# Designing a minibinder against actinorhodin polyketide dimerase

The target is actinorhodin polyketide dimerase from Pseudomonadota.

Target sequence: MSLDSRTFRKALGSFASGVTVITAIDPRVGQPVGVTVSAFSSLSLDPPLVLFCLGRTGSCVSGIEAAGRFAVNILADDQREISGRFAGPVEDRWRGLDWVALSGGSPGLPGALTVLECTLTRTVEGGDHLIFIGEVETIQSREGARPLIYQCGAYLDLPATTP

Starting binder sequence: GKDMEFDDFADAVIDLLDELKDDGYIVNYKKSPGTPGFPADSLYLYVYDPEDGKTRFSLFVNENDDYSYDEVEEQIREAVQ

The two are predicted to dock like this:
């Protein structure tokens, strides 16, 4: 007996989260890959580890595994369009998009709240998803930026800050 | 408050985009079922300029948004002119 998928997804949506885009260079074709992910978590301080989850059949899975490296681009509140872009058709994700090579070669997305460049250390199976565990090598953060927040199937507007 | 169910809305928009693609316009789209991390059913679409390939119009919409077929159709038709 399986839990109803829509009921399960709705319940999970009550947990507010930031939004990330995971980026890498697929070495097999020398091209960038990227995908929007909300299933991201801190994991460890020593060593400094993070994790994210992708559907087993996701278009970026093989490219990230082949790369052995990736960046976590934690999105800012003015990057809703980036979030949708990397959730949309693969063919359109990088079209006309400026990005920078990070020190380890992974793509960095300009304007991100925080960029973590990571080495992929392990992949773990979890049902119809894979857990990607990475060791964080570098961190860049944008001063004064606020996070993009997702909850209950919607992006939230954070309250205005008063100077 | 919505005029139609999201699946019907998304399918109608996709039908329009398919007609435009058949007429030679440069468009793309993806209809995505909800996932654990992004639970809402969603539609992503693009209309591009045929000369320089830049985006003329894009829309990222999910079942929880206030969507209107007539408004989206007008925006798409304006973008392909």
């Amino acid at each position: 007996m399986s839990l109803d998928s829509r009921t399960f997804r709705k319940a999970l949506g009550s947990f507010a989260s930031g939004v990330t885009v995971i980026t890498a260079i697929d070495p097999r074709v020398g091209q960038p890959v990227g995908v929007t992910v909300s299933a991201f978590s801190s994991l460890s301080l020593d060593p400094p580890l993070v994790l994210f989850c992708l559907g087993r059949t996701g278009s970026c899975v093989s490219g990230i595994e082949a790369a052995g490296r990736f960046a976590v681009n934690i999105l800012a509140d003015d990057q809703r369009e980036i979030s949708g872009r990397f959730a949309g058709p693969v063919e359109d994700r990088w079209r006309g998009l400026d990005w920078v090579a990070l020190s380890g070669g992974s793509p960095g997305l300009p304007g991100a709240l925080t960029v973590l460049e990571c080495t992929l250390t392990r992949t773990v199976e979890g049902g119809d998803h894979l857990i990607f565990i990475g060791e964080v090598e570098t961190i860049q953060s944008r001063e004064g930026a606020r996070p993009l927040i997702y909850q209950c199937g919607a992006y939230l507007d954070l309250p205005a800050t008063t100077p | 408050g919505k005029d139609m169910e999201f699946d019907d809305f998304a399918d109608a928009v996709i039908d329009l985009l398919d007609e435009l693609k058949d007429d030679g316009y440069i468009v793309n789209y993806k209809k995505s079922p909800g996932t654990p991390g992004f639970p809402a059913d969603s539609l992503y679409l693009y209309v591009y300029d045929p000369e320089d390939g830049k985006t003329r119009f894009s829309l990222f919409v999910n079942e929880n948004d206030d969507y209107s077929y007539d408004e989206v159709e007008e925006q798409i038709r304006e973008a392909v002119q």

All structures and binding outcomes here are computed predictions, with no experiment behind them.

## 1. Aspartate in place of Gly37

With aspartate in place of the binder's Gly37, computed binding stays about the same. This loop position already makes a backbone hydrogen bond to the target's Ser38. Aspartate keeps it, lies against target Ser38 and Ala39, and hydrogen bonds to their backbone. The added contacts bring no clear gain, so the starting sequence remains the working design.

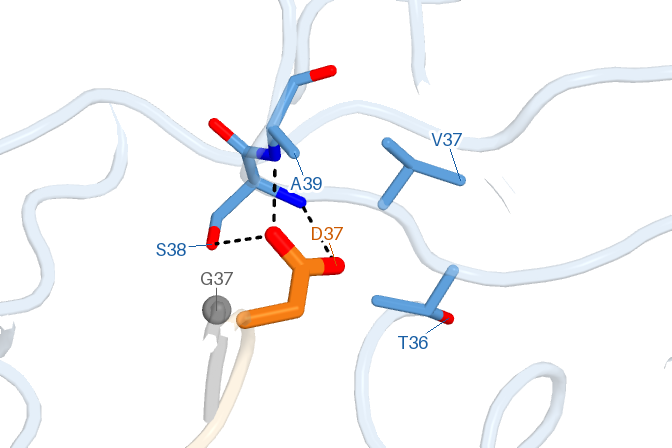
Aspartate in place of binder Gly37 near target Ser38 and Ala39, with the old residue in gray, the new one in orange and the target in blue. These views use one predicted model apiece and draw its polar contacts as dashes; only those that persist from model to model count as bonds in the text.

## 2. Glutamine in place of Tyr44

Glutamine in place of Tyr44, on the binder's second strand, leaves the modelled interface about as good as before. Tyrosine covers the target's Gly84, Ala87 and Gly88. Glutamine trades Ala87 for Pro89 and hydrogen bonds to the backbone of target Arg85.

Nearby, binder Lys30 loses its hydrogen bond to target Ala87, and binder Phe60 exchanges target Glu81 and Arg85 for Tyr155. Gains and losses may roughly cancel. Tyr44 stays.

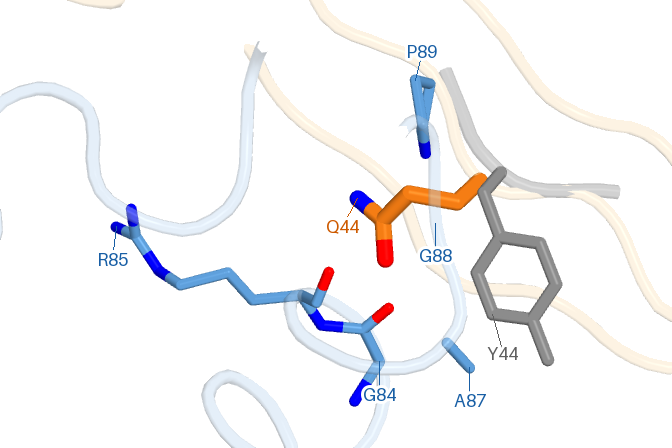
Glutamine in place of binder Tyr44, with target Gly84, Arg85, Ala87, Gly88 and Pro89.

## 3. Glycine in place of Phe38

Glycine in place of the binder's Phe38 is predicted to weaken binding sharply. The phenylalanine reaches from a loop to the target's Thr36, Val37, Ser38 and Tyr150, and without it the binder has no reliable modelled position. Glycine offers no side chain to bury and makes a loop more flexible, and either could contribute. The substitution is dropped.

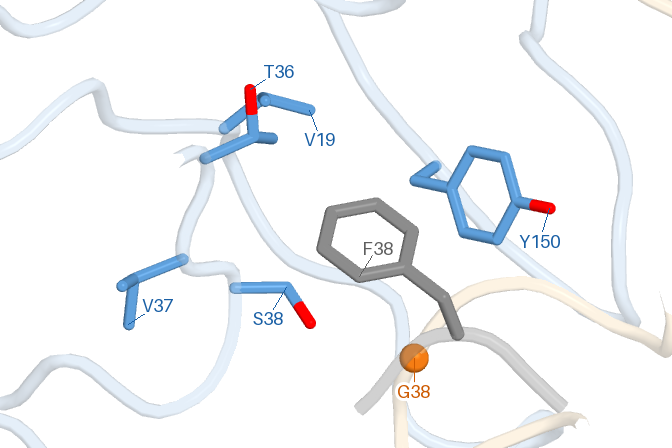
Glycine in place of binder Phe38, with target Thr36, Val37, Ser38 and Tyr150.

## 4. Tyrosine in place of Phe38

Computed binding goes down with tyrosine in place of the binder's Phe38. Of the old ring's target partners, only Tyr150 remains, and binder Phe60 also loses touch with target Arg85. Tyrosine adds just a hydroxyl, but that group needs room and a hydrogen bonding partner, which this site may not supply. The working design keeps Phe38.

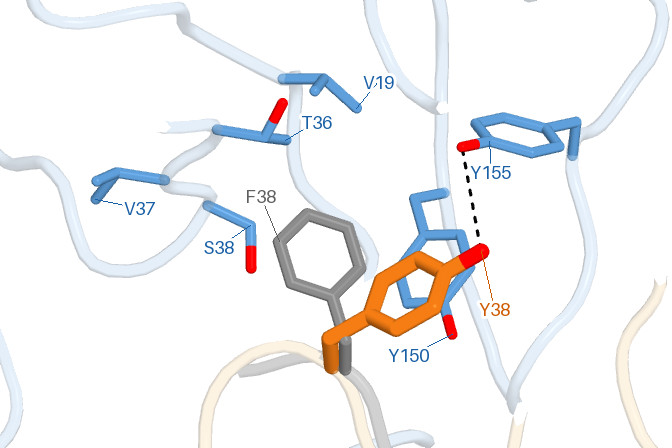
Tyrosine in place of binder Phe38, with target Thr36, Val37, Ser38 and Tyr150.

## 5. Tyrosine in place of Lys30, serine in place of Gly34

This variant puts tyrosine in place of the binder's Lys30 and serine in place of Gly34, and is expected to reduce affinity greatly. No dependable binding arrangement emerges.

Lys30, on the first strand, hydrogen bonds to the backbone of target Ala87 and rests along Gly88 and Pro89, despite the like charge of target Arg93 nearby. A rigid ring may fit there less well than a flexible chain. However, binder Gly34, which only grazes target Arg9, could matter for the shape of its loop. The effects cannot be separated, and neither substitution is kept.

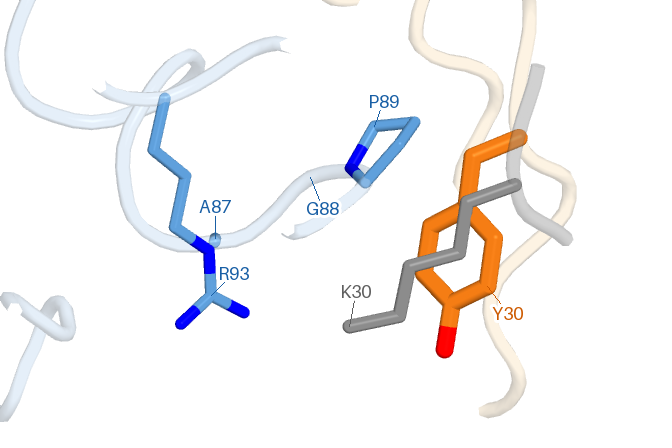
Tyrosine in place of binder Lys30, with target Ala87, Gly88, Pro89 and Arg93.

## 6. Leucine in place of Phe38, lysine in place of Ser58

The modelled interface improves with leucine in place of the binder's Phe38 and lysine in place of Ser58. Serine, on the third strand, has no lasting target contact. The longer lysine reaches the target's Glu81 and forms a salt bridge, though it also approaches the positive Arg85.

Leu38 retains only target Tyr150, as tyrosine did in variant 4, but brings no polar group to the site. The salt bridge is a plausible source of the gain, though neither substitution is tested alone. Both enter the working design.

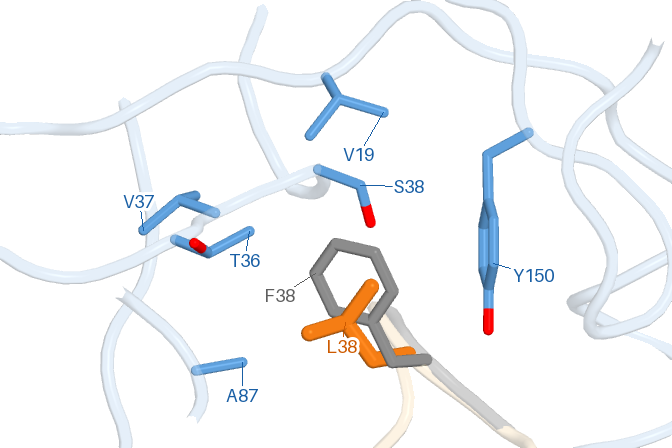
Leucine in place of binder Phe38, with target Thr36, Val37, Ser38 and Tyr150.

## 7. Glutamate in place of Asp70

Glutamate in place of Asp70 makes no real difference to predicted binding. The position lies in the binder's second helix, and neither residue has a consistent contact with the target. Little change is unsurprising for a swap that preserves charge away from the interface. Asp70 is retained.

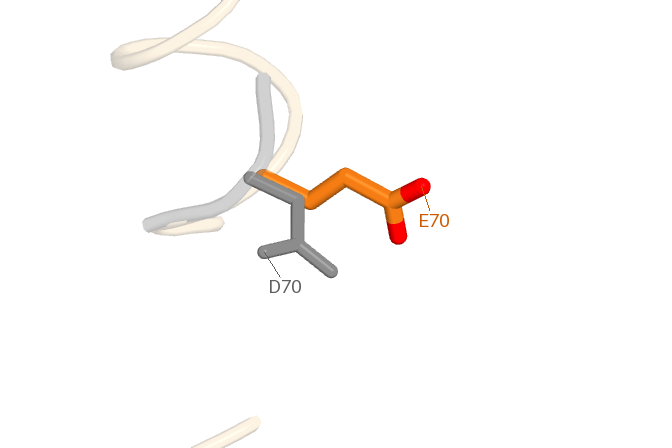
Glutamate in place of binder Asp70, with no target residue near enough to draw.

## 8. Alanine in place of Asp41, arginine in place of Tyr44

Alanine in place of the binder's Asp41, together with arginine in place of Tyr44, sends computed binding far down. Asp41 forms salt bridges from its loop to the target's Arg6 and Arg9, whereas alanine merely brushes Arg9. Arg44 still covers target Gly84 and Gly88 but loses Ala87, and binder Lys30 loses its hydrogen bond there too.

Binder Glu5 and Glu63 pick up salt bridges to target Arg6 and Arg9, respectively, without rescuing the variant. Removing an acid and adding a base probably suits this arginine-rich surface poorly, though each one's share is unknown. Both are discarded.

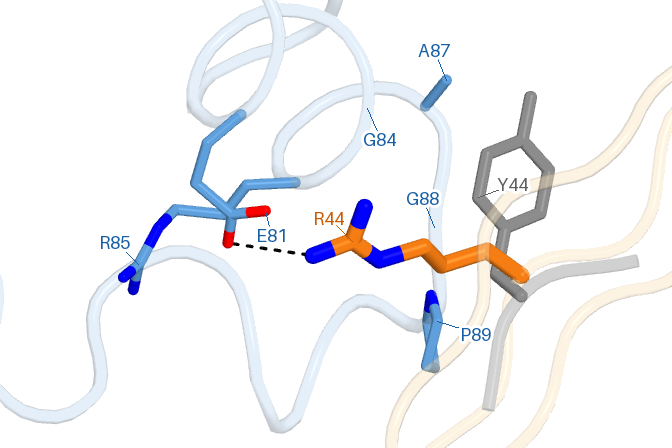
Arginine in place of binder Tyr44, with target Gly84, Arg85, Ala87 and Gly88.

## 9. Alanine in place of Ser32

Alanine in place of the binder's Ser32 is predicted to strengthen binding. Neither residue on this first-strand position steadily touches the target, so contacts do not explain the gain. An indirect effect on the strand or the following loop is possible. Ala32 joins Leu38 and Lys58 in the working design.

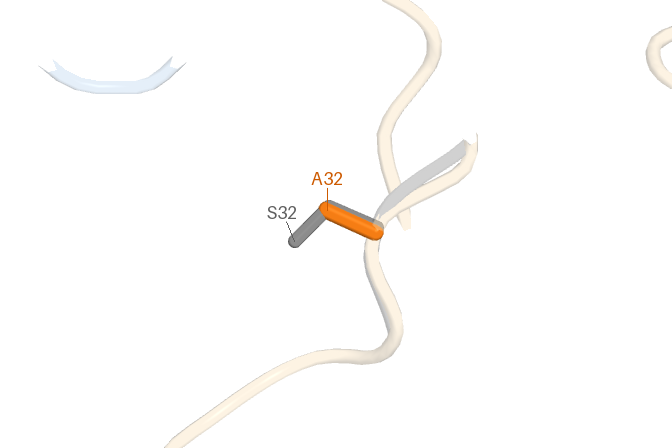
Alanine in place of binder Ser32, with no target residue within drawing range.

## 10. Valine in place of Tyr44

With valine in place of the binder's Tyr44, the modelled interface deteriorates badly. Valine touches the target's Gly88 and Pro89 but gives up Gly84 and Ala87. Binder Lys30 loses its bond to target Ala87 and binder Phe60 leaves target Glu81, while new contacts elsewhere, including a salt bridge from binder Asp65 to target Arg80, fail to compensate.

Glutamine caused those Lys30 and Phe60 losses too, at no clear cost, but it still reached target Gly84 and bonded to the backbone beside it. Valine may simply be too short. Tyr44 stays.

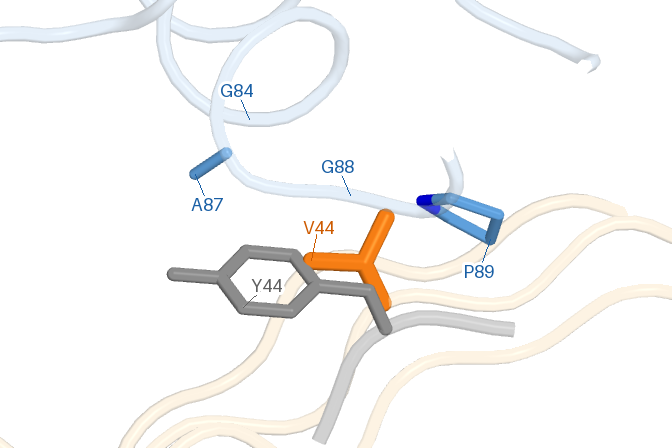
Valine in place of binder Tyr44, with target Gly84, Ala87, Gly88 and Pro89.

## 11. Leucine in place of Lys54, lysine in place of Phe60

Pairing leucine in place of the binder's Lys54 with lysine in place of Phe60 is expected to reduce affinity severely. The prediction gives no trustworthy placement for the binder.

Lys54 sits in a loop without a regular target partner, while Phe60, on the third strand, lies against the target's Glu81, Gly84 and Arg85. Replacing that ring with a positive charge near Arg85 is the likelier cause, but this variant cannot establish it. Neither substitution is carried forward.

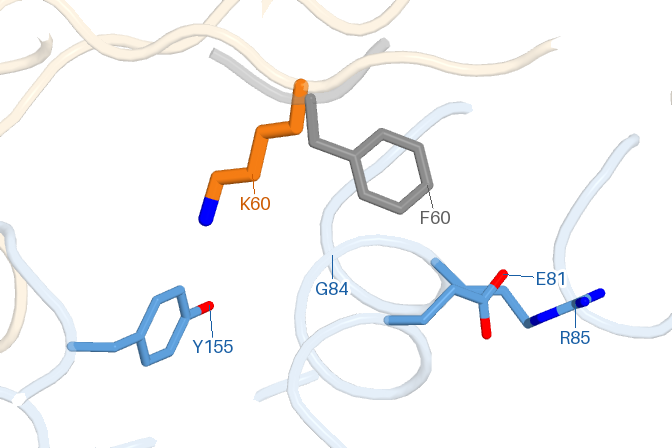
Lysine in place of binder Phe60, with the variant laid onto the earlier design's pose beside target Glu81, Gly84 and Arg85.

## 12. Serine in place of Ala40

Serine in place of the binder's Ala40 is predicted to weaken binding. This loop alanine only skims the target's Tyr150 and Gly153, and serine adds a faint touch on Arg9. Elsewhere, binder Asn28 gains a hydrogen bond to target Glu91 but stops resting against Asp92. These small shifts offer no clear explanation, and Ala40 remains.

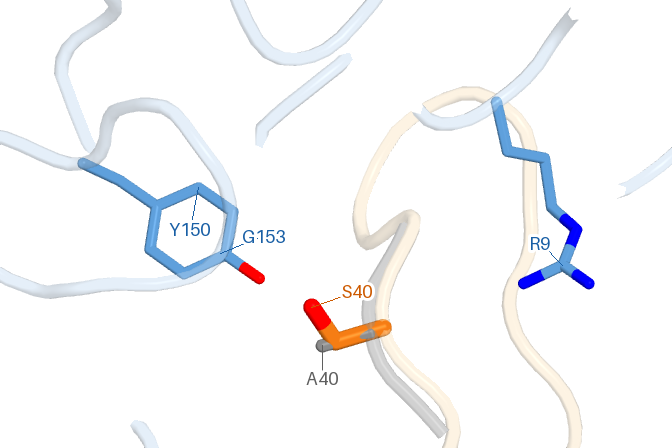
Serine in place of binder Ala40, with target Arg9, Tyr150 and Gly153.

## 13. Lysine in place of Tyr48

Computed binding goes down steeply with lysine in place of the binder's Tyr48, and the complex can no longer be modelled with confidence. From the second strand, tyrosine hydrogen bonds to the target's Asp92 and lies against both Asp92 and Arg95. Lysine could in principle pair with the aspartate, but it lacks the flat ring and may be repelled by the arginine. The working design keeps Tyr48.

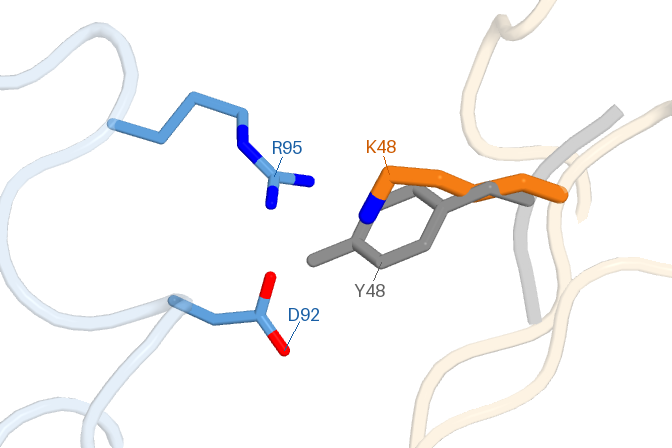
Lysine in place of binder Tyr48, with target Asp92 and Arg95.

## 14. Phenylalanine in place of Tyr44, alanine in place of Gly53

The modelled interface deteriorates with phenylalanine in place of the binder's Tyr44 and alanine in place of Gly53. Yet Phe44 covers the same target residues, Gly84, Ala87 and Gly88, and Ala53 preserves its loop's backbone hydrogen bond to target Arg95. Binder Asn28 shifts as it did in variant 12.

The contacts leave the decline unexplained. The missing hydroxyl or a less flexible loop could be responsible, and both substitutions are set aside.

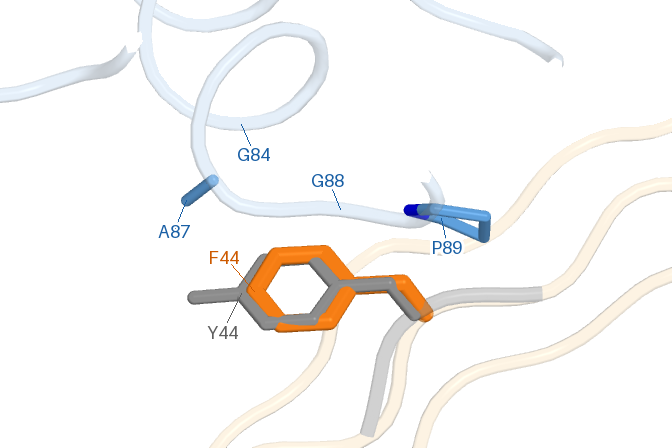
Phenylalanine in place of binder Tyr44, with target Gly84, Ala87 and Gly88.

## 15. Aspartate in place of Gly37

Aspartate in place of the binder's Gly37, now alongside Ala32, Leu38 and Lys58, is expected to enhance affinity. As in variant 1, it keeps the backbone hydrogen bond to the target's Ser38, nestles against target Ser38 and Ala39, and bonds to their backbone, where NH groups make natural partners for a carboxylate.

Since the contacts match those seen earlier, they do not explain the different outcome. The neighboring Leu38 may help the loop accommodate aspartate, but that is an inference. Asp37 is kept.

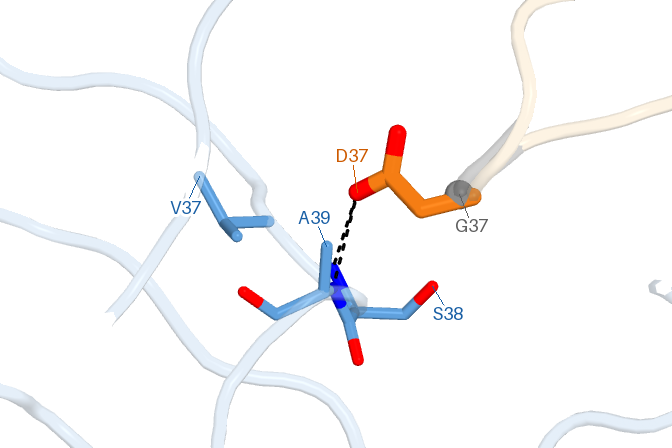
Aspartate in place of binder Gly37, with target Val37, Ser38 and Ala39.

## What this target wants from a binder

The best design carries Ala32, Asp37, Leu38 and Lys58. Its interface is modelled with confidence, and its predicted binding is much stronger than that of the starting design.

Final binder sequence: GKDMEFDDFADAVIDLLDELKDDGYIVNYKKAPGTPDLPADSLYLYVYDPEDGKTRFKLFVNENDDYSYDEVEEQIREAVQ

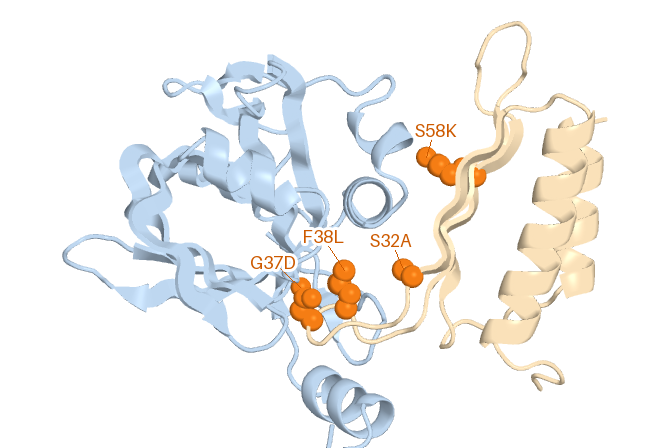
The final complex, with the target in pale blue, the binder in pale orange and side chains that differ from the start as orange spheres.

In the binder's loop, the predictions favor a hydrophobic side chain at position 38 against target Tyr150, with Pro39 beside it. Aspartate at 37 helps in the later background, and alanine is preferred to serine at 40, as it is at strand position 32. Acidic Asp41 meets target Arg6 and Arg9, with binder Glu63 also engaging Arg6.

On the binder's strands, the predictions favor Tyr48 against target Asp92 and Arg95, and a side chain at 44 long enough to reach target Gly84: tyrosine works, and glutamine matches it in the starting background. The best design also uses Lys30 at the target's Ala87 backbone, Lys58 opposite target Glu81, and the ring of Phe60 against target Glu81, Gly84 and Arg85, though none of these positions is varied alone.

The substitutions to avoid, by these predictions, are glycine or tyrosine at binder position 38, serine at 40, valine at 44 and lysine at 48. Removing the acid at 41 or placing a positive charge at 44 or 60 also looks risky, although that evidence comes only from paired substitutions.